# Mutating a minibinder against a bacterial DUF433 protein

A lone tryptophan sits in one of the helices of the target, a bacterial DUF433 domain-containing protein. The starting design, an 85-residue minibinder, lay against this residue, a neighbouring loop and the target's C-terminal helix. All structures and binding effects described here were computed, and none were measured.

Target sequence: MNKTMNDFIVSTPKILGGRPRINNTRVSVCSIAGWYRQGYSPEEISEQYEHLTLAQIYSALAYYHANKLEIERDIHREESEYERLLNEHHTLSKCA

Starting design: PSEEEEKRIREEEMRKLALAYQRKYVRKFDALIANSDISDEERERKKRELISRIFELVDKVENGEMSIAEAEKEIDKVLKEVISQ

Structure prediction before any mutation:
């Protein structure tokens, strides 16, 4: 069976807010790219996801590199949210 | 270096650690729960619980109550607990 890159990566409104994801999963390209940016190889990433094939992981990384600005904005948005949550934690814990 | 500067350096180190743990373990959580048939609302609730527990453990590391190695083992335990609830 022949597969194309479009068979692996999809965007669906109301699933993960329409963010690109591996087809038939709730695993976003952003999540795979996040592992990759931390220095994990595709093989190491596959060890985190017992249900994903290397074809799916490489497809997500290919999408990431082809759409780098979009995916890095998503990563940055996530990191900004984590920073905000940490600030709230410290404000509530240390301002009392 | 002054005591104030040493305090700022350590606080920045702990902040970086908390963000690194949040990043790493939220990704592990997402990977482990990817096939679960739970609602998006329940997934977000579990994720927030994990994040809150991580921040508390990093506070303990900062206060000298726990080593980094102990915190990482405890985060793995919390991850399992949160997923299994």
């Amino acid at each position: 069976m022949n597969k194309t890159m479009n068979d692996f990566i999809v965007s669906t409104p109301k699933i993960l807010g329409g963010r690109p994801r591996i087809n038939n999963t709730r695993v976003s390209v952003c999540s795979i790219a996040g592992w990759y940016r931390q220095g994990y190889s595709p093989e190491e990433i596959s060890e985190q996801y017992e249900h994903l094939t290397l074809a799916q992981i490489y497809s997500a990384l290919a999408y990431y590199h082809a759409n780098k600005l979009e995916i890095e904005r998503d990563i940055h948005r996530e990191e900004s949210e984590y920073e905000r949550l940490l600030n709230e934690h410290h404000t509530l814990s240390k301002c009392a | 270096p002054s005591e104030e500067e040493e305090k700022r350096i350590r606080e920045e180190e702990m902040r970086k650690l908390a963000l690194a743990y949040q990043r790493k373990y939220v990704r592990k959580f997402d990977a482990l729960i990817a096939n679960s048939d739970i609602s998006d609302e329940e997934r977000e609730r579990k994720k927030r619980e994990l994040i809150s527990r991580i921040f508390e453990l990093v506070d303990k590391v900062e206060n000298g109550e726990m080593s980094i190695a102990e915190a990482e083992k405890e985060i793995d335990k919390v991850l399992k607990e949160v997923i299994s609830q």

Binder helix 1 ran across the target's L86 and Y82 toward W35 and Y49, while helix 2 met L85 and H89. Each variant was made from the best design so far, called the working design, and compared with it. Mutations always refer to the binder.

## R27Q

In binder helix 1, R27 rested against the target's G34 and W35. Its replacement by glutamine was predicted to strengthen binding, and this variant became the working design. Q27 stayed on W35 and formed a hydrogen bond with target Q38, although binder K28 drew away from the tryptophan. A shorter, neutral amide probably suited a spot that offered both an aromatic surface and a polar partner.

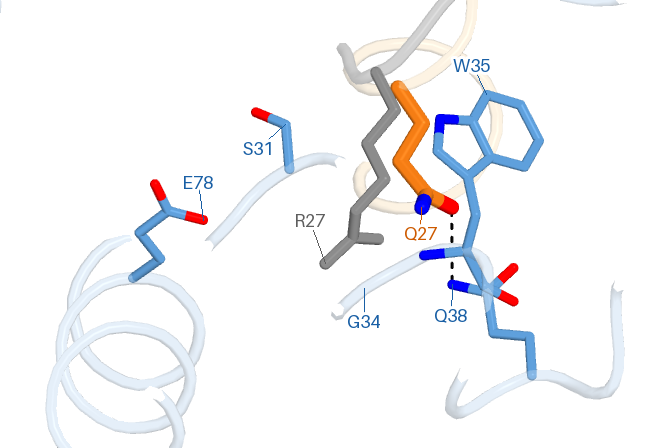
R27Q beside target G34, W35 and Q38, with the old side chain gray, the new one orange and target residues blue. Throughout, dashed lines are the polar contacts of just the one model drawn; the text counts only contacts that most of the models share.

## N35T and D59Y

The binder's loop residue N35 touched target H51, and D59 in helix 2 was hydrogen-bonded to target H89. Changing them to threonine and tyrosine was strongly disfavored by the calculation. T35 still met H51, but Y59 lay against target S93 without the bond to H89. Losing that bond may have mattered, though neither mutation was tested alone. A new salt bridge from binder E11 to target K94 did not compensate.

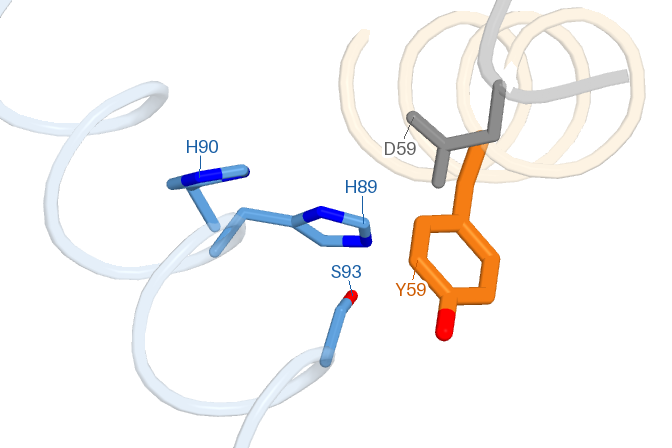
D59Y with target H89, H90 and S93.

## I51W

I51, in binder helix 2, only grazed target L85 in the working design. Tryptophan at this position was predicted to destabilize the complex severely. W51 reached both Y82 and L85 of the target, so the added contact did not explain the result. The rigid indole may have been too bulky to sit comfortably between the helices.

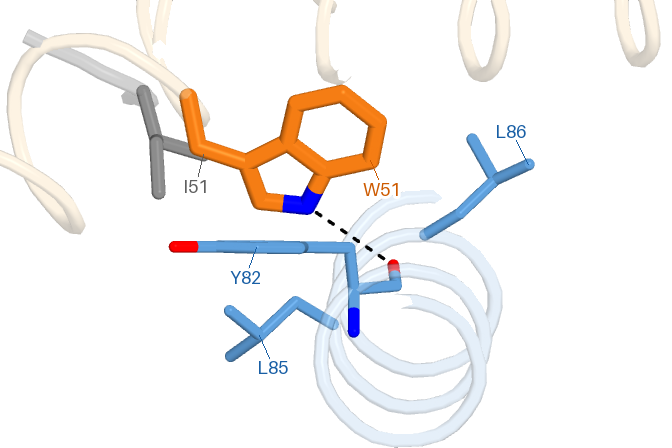
I51W with target Y82, L85 and L86.

## Q27E

Binder Q27, lying on target W35 and bonded to Q38, was exchanged for glutamate. The variant was far inferior by the score. The binder settled in a different position, and E27 gave up both partners for hydrogen bonds to target S28 and S31. Glutamate has nearly the shape of glutamine but is charged and cannot donate a hydrogen bond, which plausibly made it a poor match for the original site.

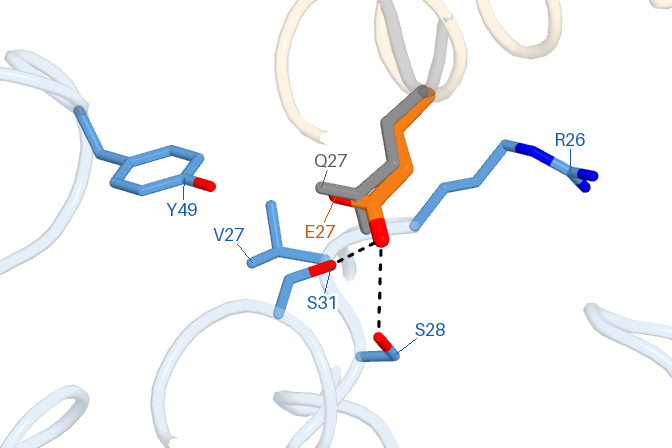
Q27E with target S28, S31 and Y49, the old binder superimposed on the new pose.

## A34K

Late in binder helix 1, A34 sat against target Y49. Lysine here was predicted to weaken binding. K34 left the tyrosine and only brushed target E50, while binder N35 moved from target H51 to R26. The long side chain apparently sacrificed a close fit without securing a salt bridge in return.

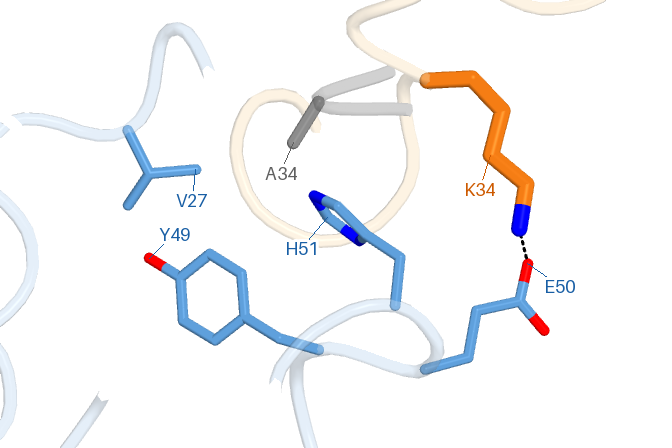
A34K with target Y49, E50 and H51.

## A31L and R48K

A31 of binder helix 1 nestled against target Q48 and Y49, and R48 of helix 2 lay near the like-charged target R84. Substituting leucine and lysine, respectively, was predicted to be very harmful. The binder was displaced, with L31 now on target H51 and K48 lacking any stable partner. Binder Q27 also traded its bond to Q38 for bonds to target S31 and Y49. Crowding by leucine could have driven the rearrangement, but this pair could not separate the two effects.

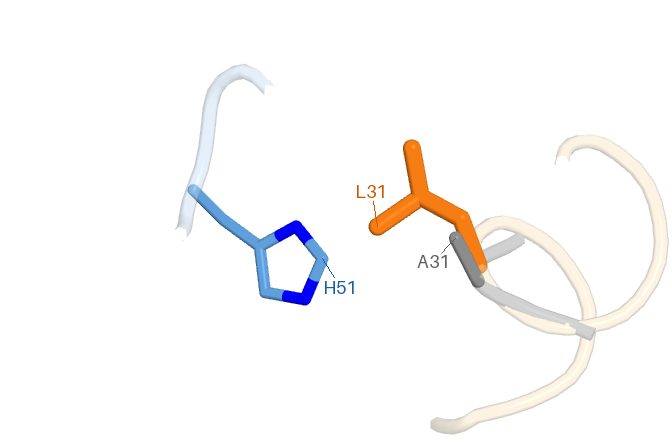
A31L with target H51, the old binder overlaid on the new pose.

## A31L

The same leucine was then introduced alone, in place of the alanine that touched target Q48 and Y49. The calculation strongly disfavored it. L31 retained only Y49, and a salt bridge gained between binder R48 and target E81 did not offset the change. Leucine was thus sufficient for a large predicted loss, probably because the helix approached the target too closely to admit it.

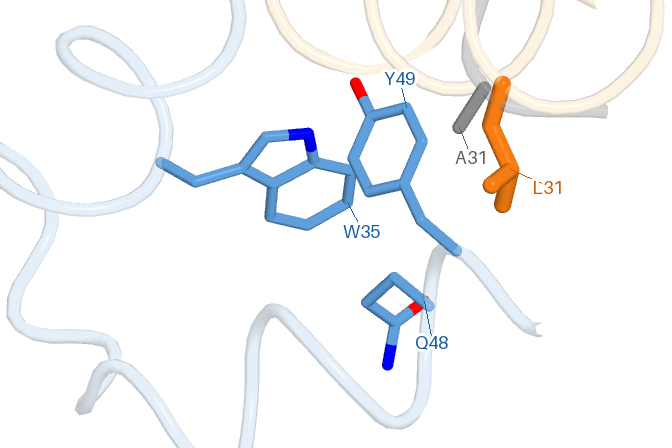
A31L with target W35, Q48 and Y49.

## R15L and Q27M

In binder helix 1, R15 leaned on target L86 and hydrogen-bonded to N87, while Q27 engaged W35 and Q38. Making both hydrophobic, as leucine and methionine, gave a variant inferior by the score. L15 touched target L86 and H90, and M27 remained on W35, but the bonds to N87 and Q38 were gone. Binder L19 also lost touch with target Y82. Nonpolar contact seemingly failed to replace the polar interactions, although each mutation's share was unresolved.

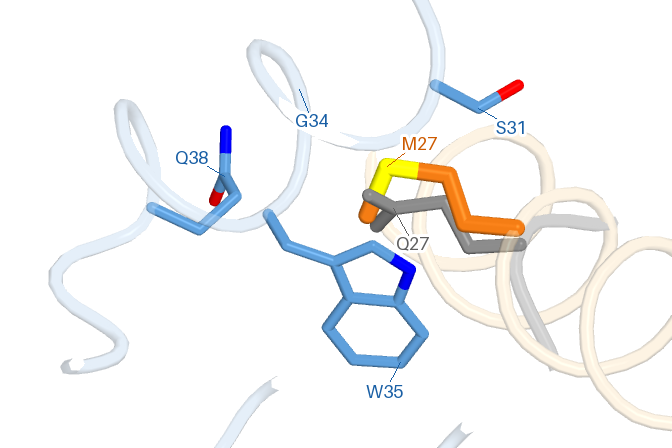
Q27M with target G34, W35 and Q38.

## L19I

L19 in binder helix 1 fitted among the target's Y82, E83 and L86. Its isomer isoleucine was predicted to be harmless but no better, and leucine was kept. I19 met the same residues, suggesting that this patch accepted either branching pattern. Binder R23 lost contact with target E79, as it had in several disfavored variants, so that loss alone was unlikely to explain their outcomes.

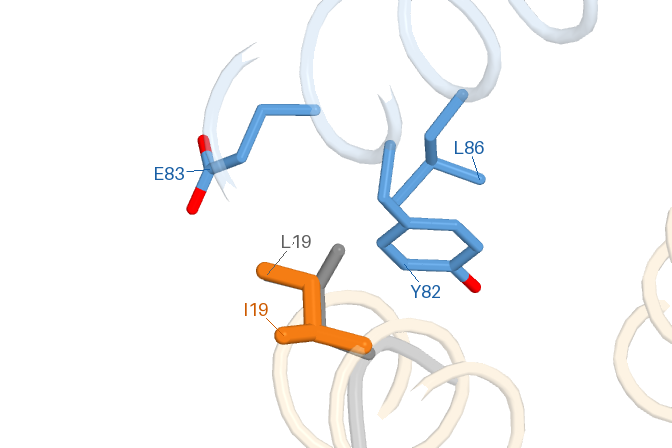
L19I with target Y82, E83 and L86.

## A31Q

Binder A31, next to target Q48 and Y49, was changed to glutamine. This was predicted to weaken binding greatly. Q31 kept both neighbours and added a hydrogen bond to the Q48 backbone, but binder Q27 lost its bond to target Q38, and binder N35 left H51. Since a polar and a nonpolar replacement had both fared badly, size was the likeliest constraint.

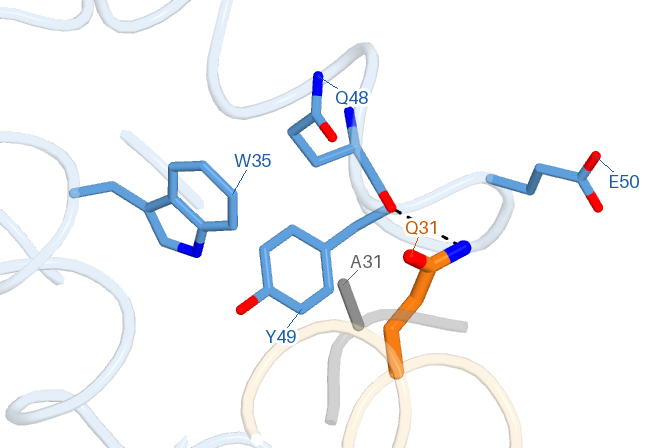
A31Q with target W35, Q48 and Y49.

## K28F and D40A

K28 in binder helix 1 had only a glancing contact with target W35, as did D40 in helix 2 with target R26. Phenylalanine and alanine in their places were together predicted to destabilize the complex. F28 settled against W35, while A40 remained marginal to R26. The contacts offered no clear explanation, though removing an acid near that arginine may have outweighed any benefit from the aromatic pairing.

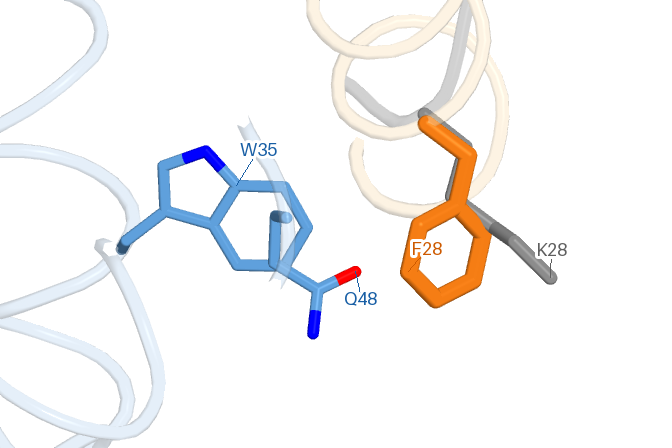
K28F with target W35 and Q48.

## R15Y

Binder R15, which touched target L86 and bonded to N87, was replaced with tyrosine. The calculation was essentially indifferent, and arginine stayed. Y15 preserved both interactions and extended to target H90, while binder Q22 gained a hydrogen bond to the backbone of target Y82. The position appeared to tolerate different large side chains able to cover L86 and bond to N87.

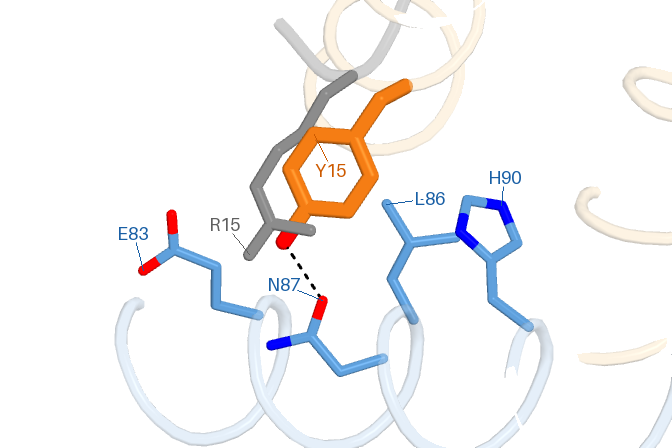
R15Y with target L86, N87 and H90.

## R43E

R43 in binder helix 2 placed a positive charge close to the target's R26. Reversing that charge was predicted to be helpful, and the variant became the working design. E43 formed a salt bridge with R26, and the surrounding interface grew. Binder A34 made a backbone-to-backbone hydrogen bond with R26, and binder D40 reached target I15 and the backbone of L16, although A31 lost contact with target Q48. Turning repulsion into attraction probably let this end of the binder close onto the target's loops.

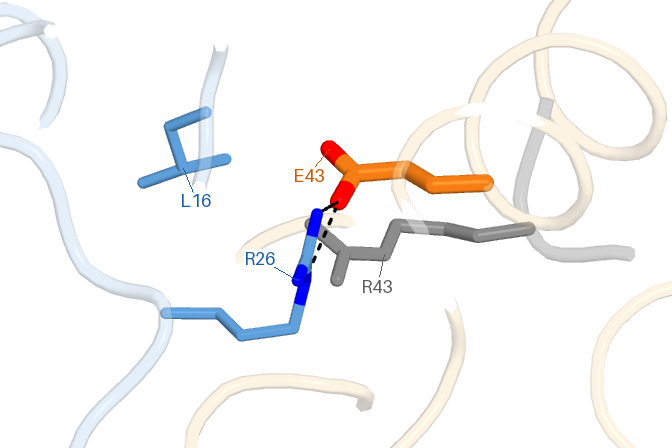
R43E with target L16 and R26.

## Q22V and I33M

In binder helix 1, Q22 lay on target Y82, and I33 was at the fringe of target R26. The variant carrying valine and methionine at these positions was superior by the score, and both mutations entered the working design. V22 still met Y82, and M33 remained peripheral, so the contacts did not account for the gain. Valine may have offered the ring a better nonpolar surface, or methionine may have suited the helix better, but neither was isolated.

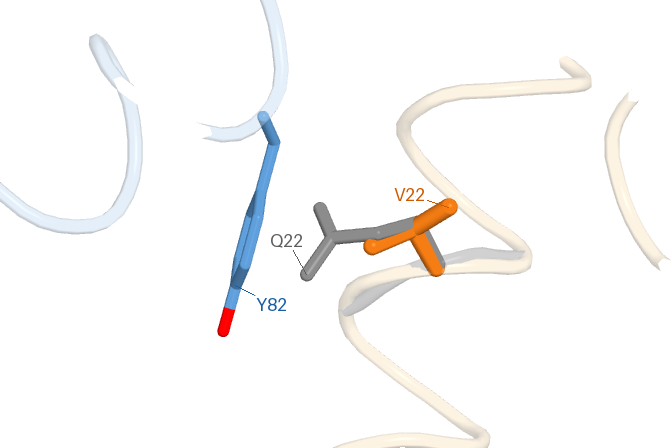
Q22V with target Y82.

## A34Q and D40E

Binder A34 now shared a backbone hydrogen bond with target R26. Binder D40 formed a salt bridge with R26, touched target I15 and L16, and bonded to the backbone of L16 and G17. Lengthening them to glutamine and glutamate was predicted to be highly harmful. Q34 touched target V27 without the backbone bond. E40 kept the salt bridge and the L16 bond but lost its other contacts, and binder I38 let go of R26. Either longer side chain could have pushed this closely fitted region apart.

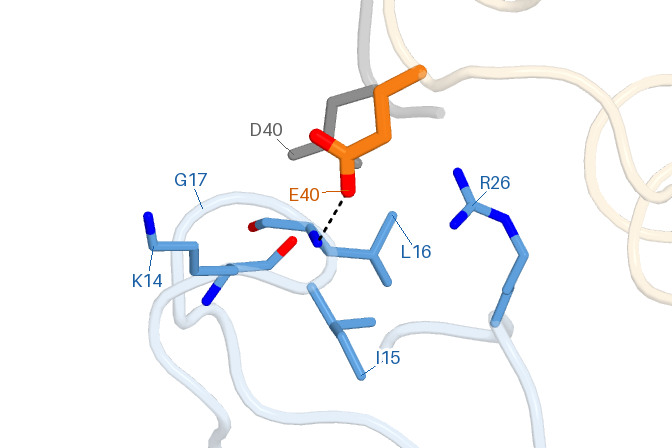
D40E with target I15, L16, G17 and R26.

## D30E and A34R

D30 in binder helix 1 skimmed target S31, and A34 held its backbone bond to target R26. Mutating them to glutamate and arginine was disfavored by the calculation. E30 hydrogen-bonded to S31 but approached the like-charged target E78. R34 formed a salt bridge with target E50 and touched H51, at the expense of the bond to R26. Either cost might have dominated, though every variant that enlarged position 34 had been disfavored.

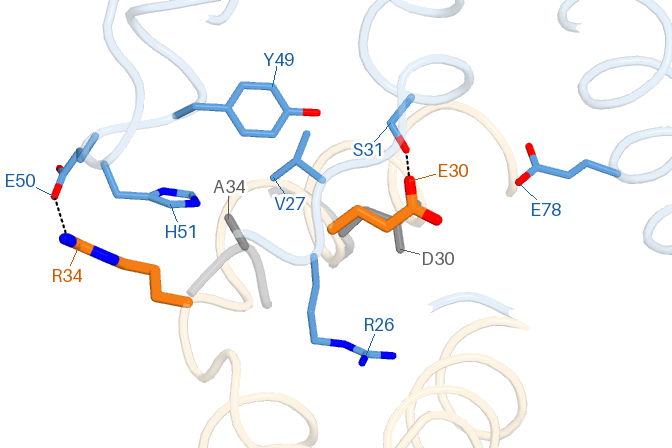
D30E and A34R with target R26, S31, E50, H51 and E78.

## The final design

The best design overall carried Q22V, R27Q, I33M and R43E. It was far superior to the starting design by the score, and its interface was predicted with confidence.

Final design: PSEEEEKRIREEEMRKLALAYVRKYVQKFDALMANSDISDEEEERKKRELISRIFELVDKVENGEMSIAEAEKEIDKVLKEVISQ

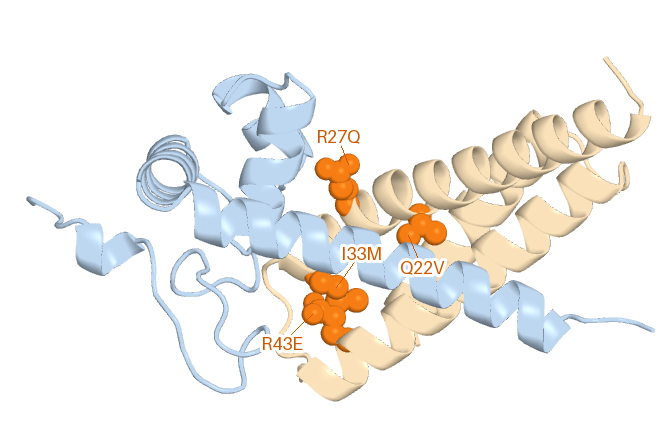
The final complex, with the target pale blue, the binder pale orange and the side chains that differ from the start as orange spheres.

## What the target wants from a binder

Along the target's C-terminal helix, the predictions favored a nonpolar face. Binder A18, L19, V22, V26, I51 and F55 together covered target Y82, L85 and L86, with isoleucine tolerated at 19 and tryptophan disfavored at 51. Polar contacts flanked this patch, with arginine or tyrosine at 15 bonding to target N87, and D59 to target H89. Beside target W35, neutral glutamine at binder position 27 was preferred to arginine or glutamate and reached target Q38.

Around target R26, the predictions favored negative charge and a close backbone approach, supplied by binder E43, D40, A34 and I38. They favored keeping alanine at 31 and 34, and avoiding both a positive charge at 43 and the loss of established hydrogen bonds. Larger side chains often gained a contact yet were predicted to weaken binding, so fit and charge complementarity were better guides than added bulk.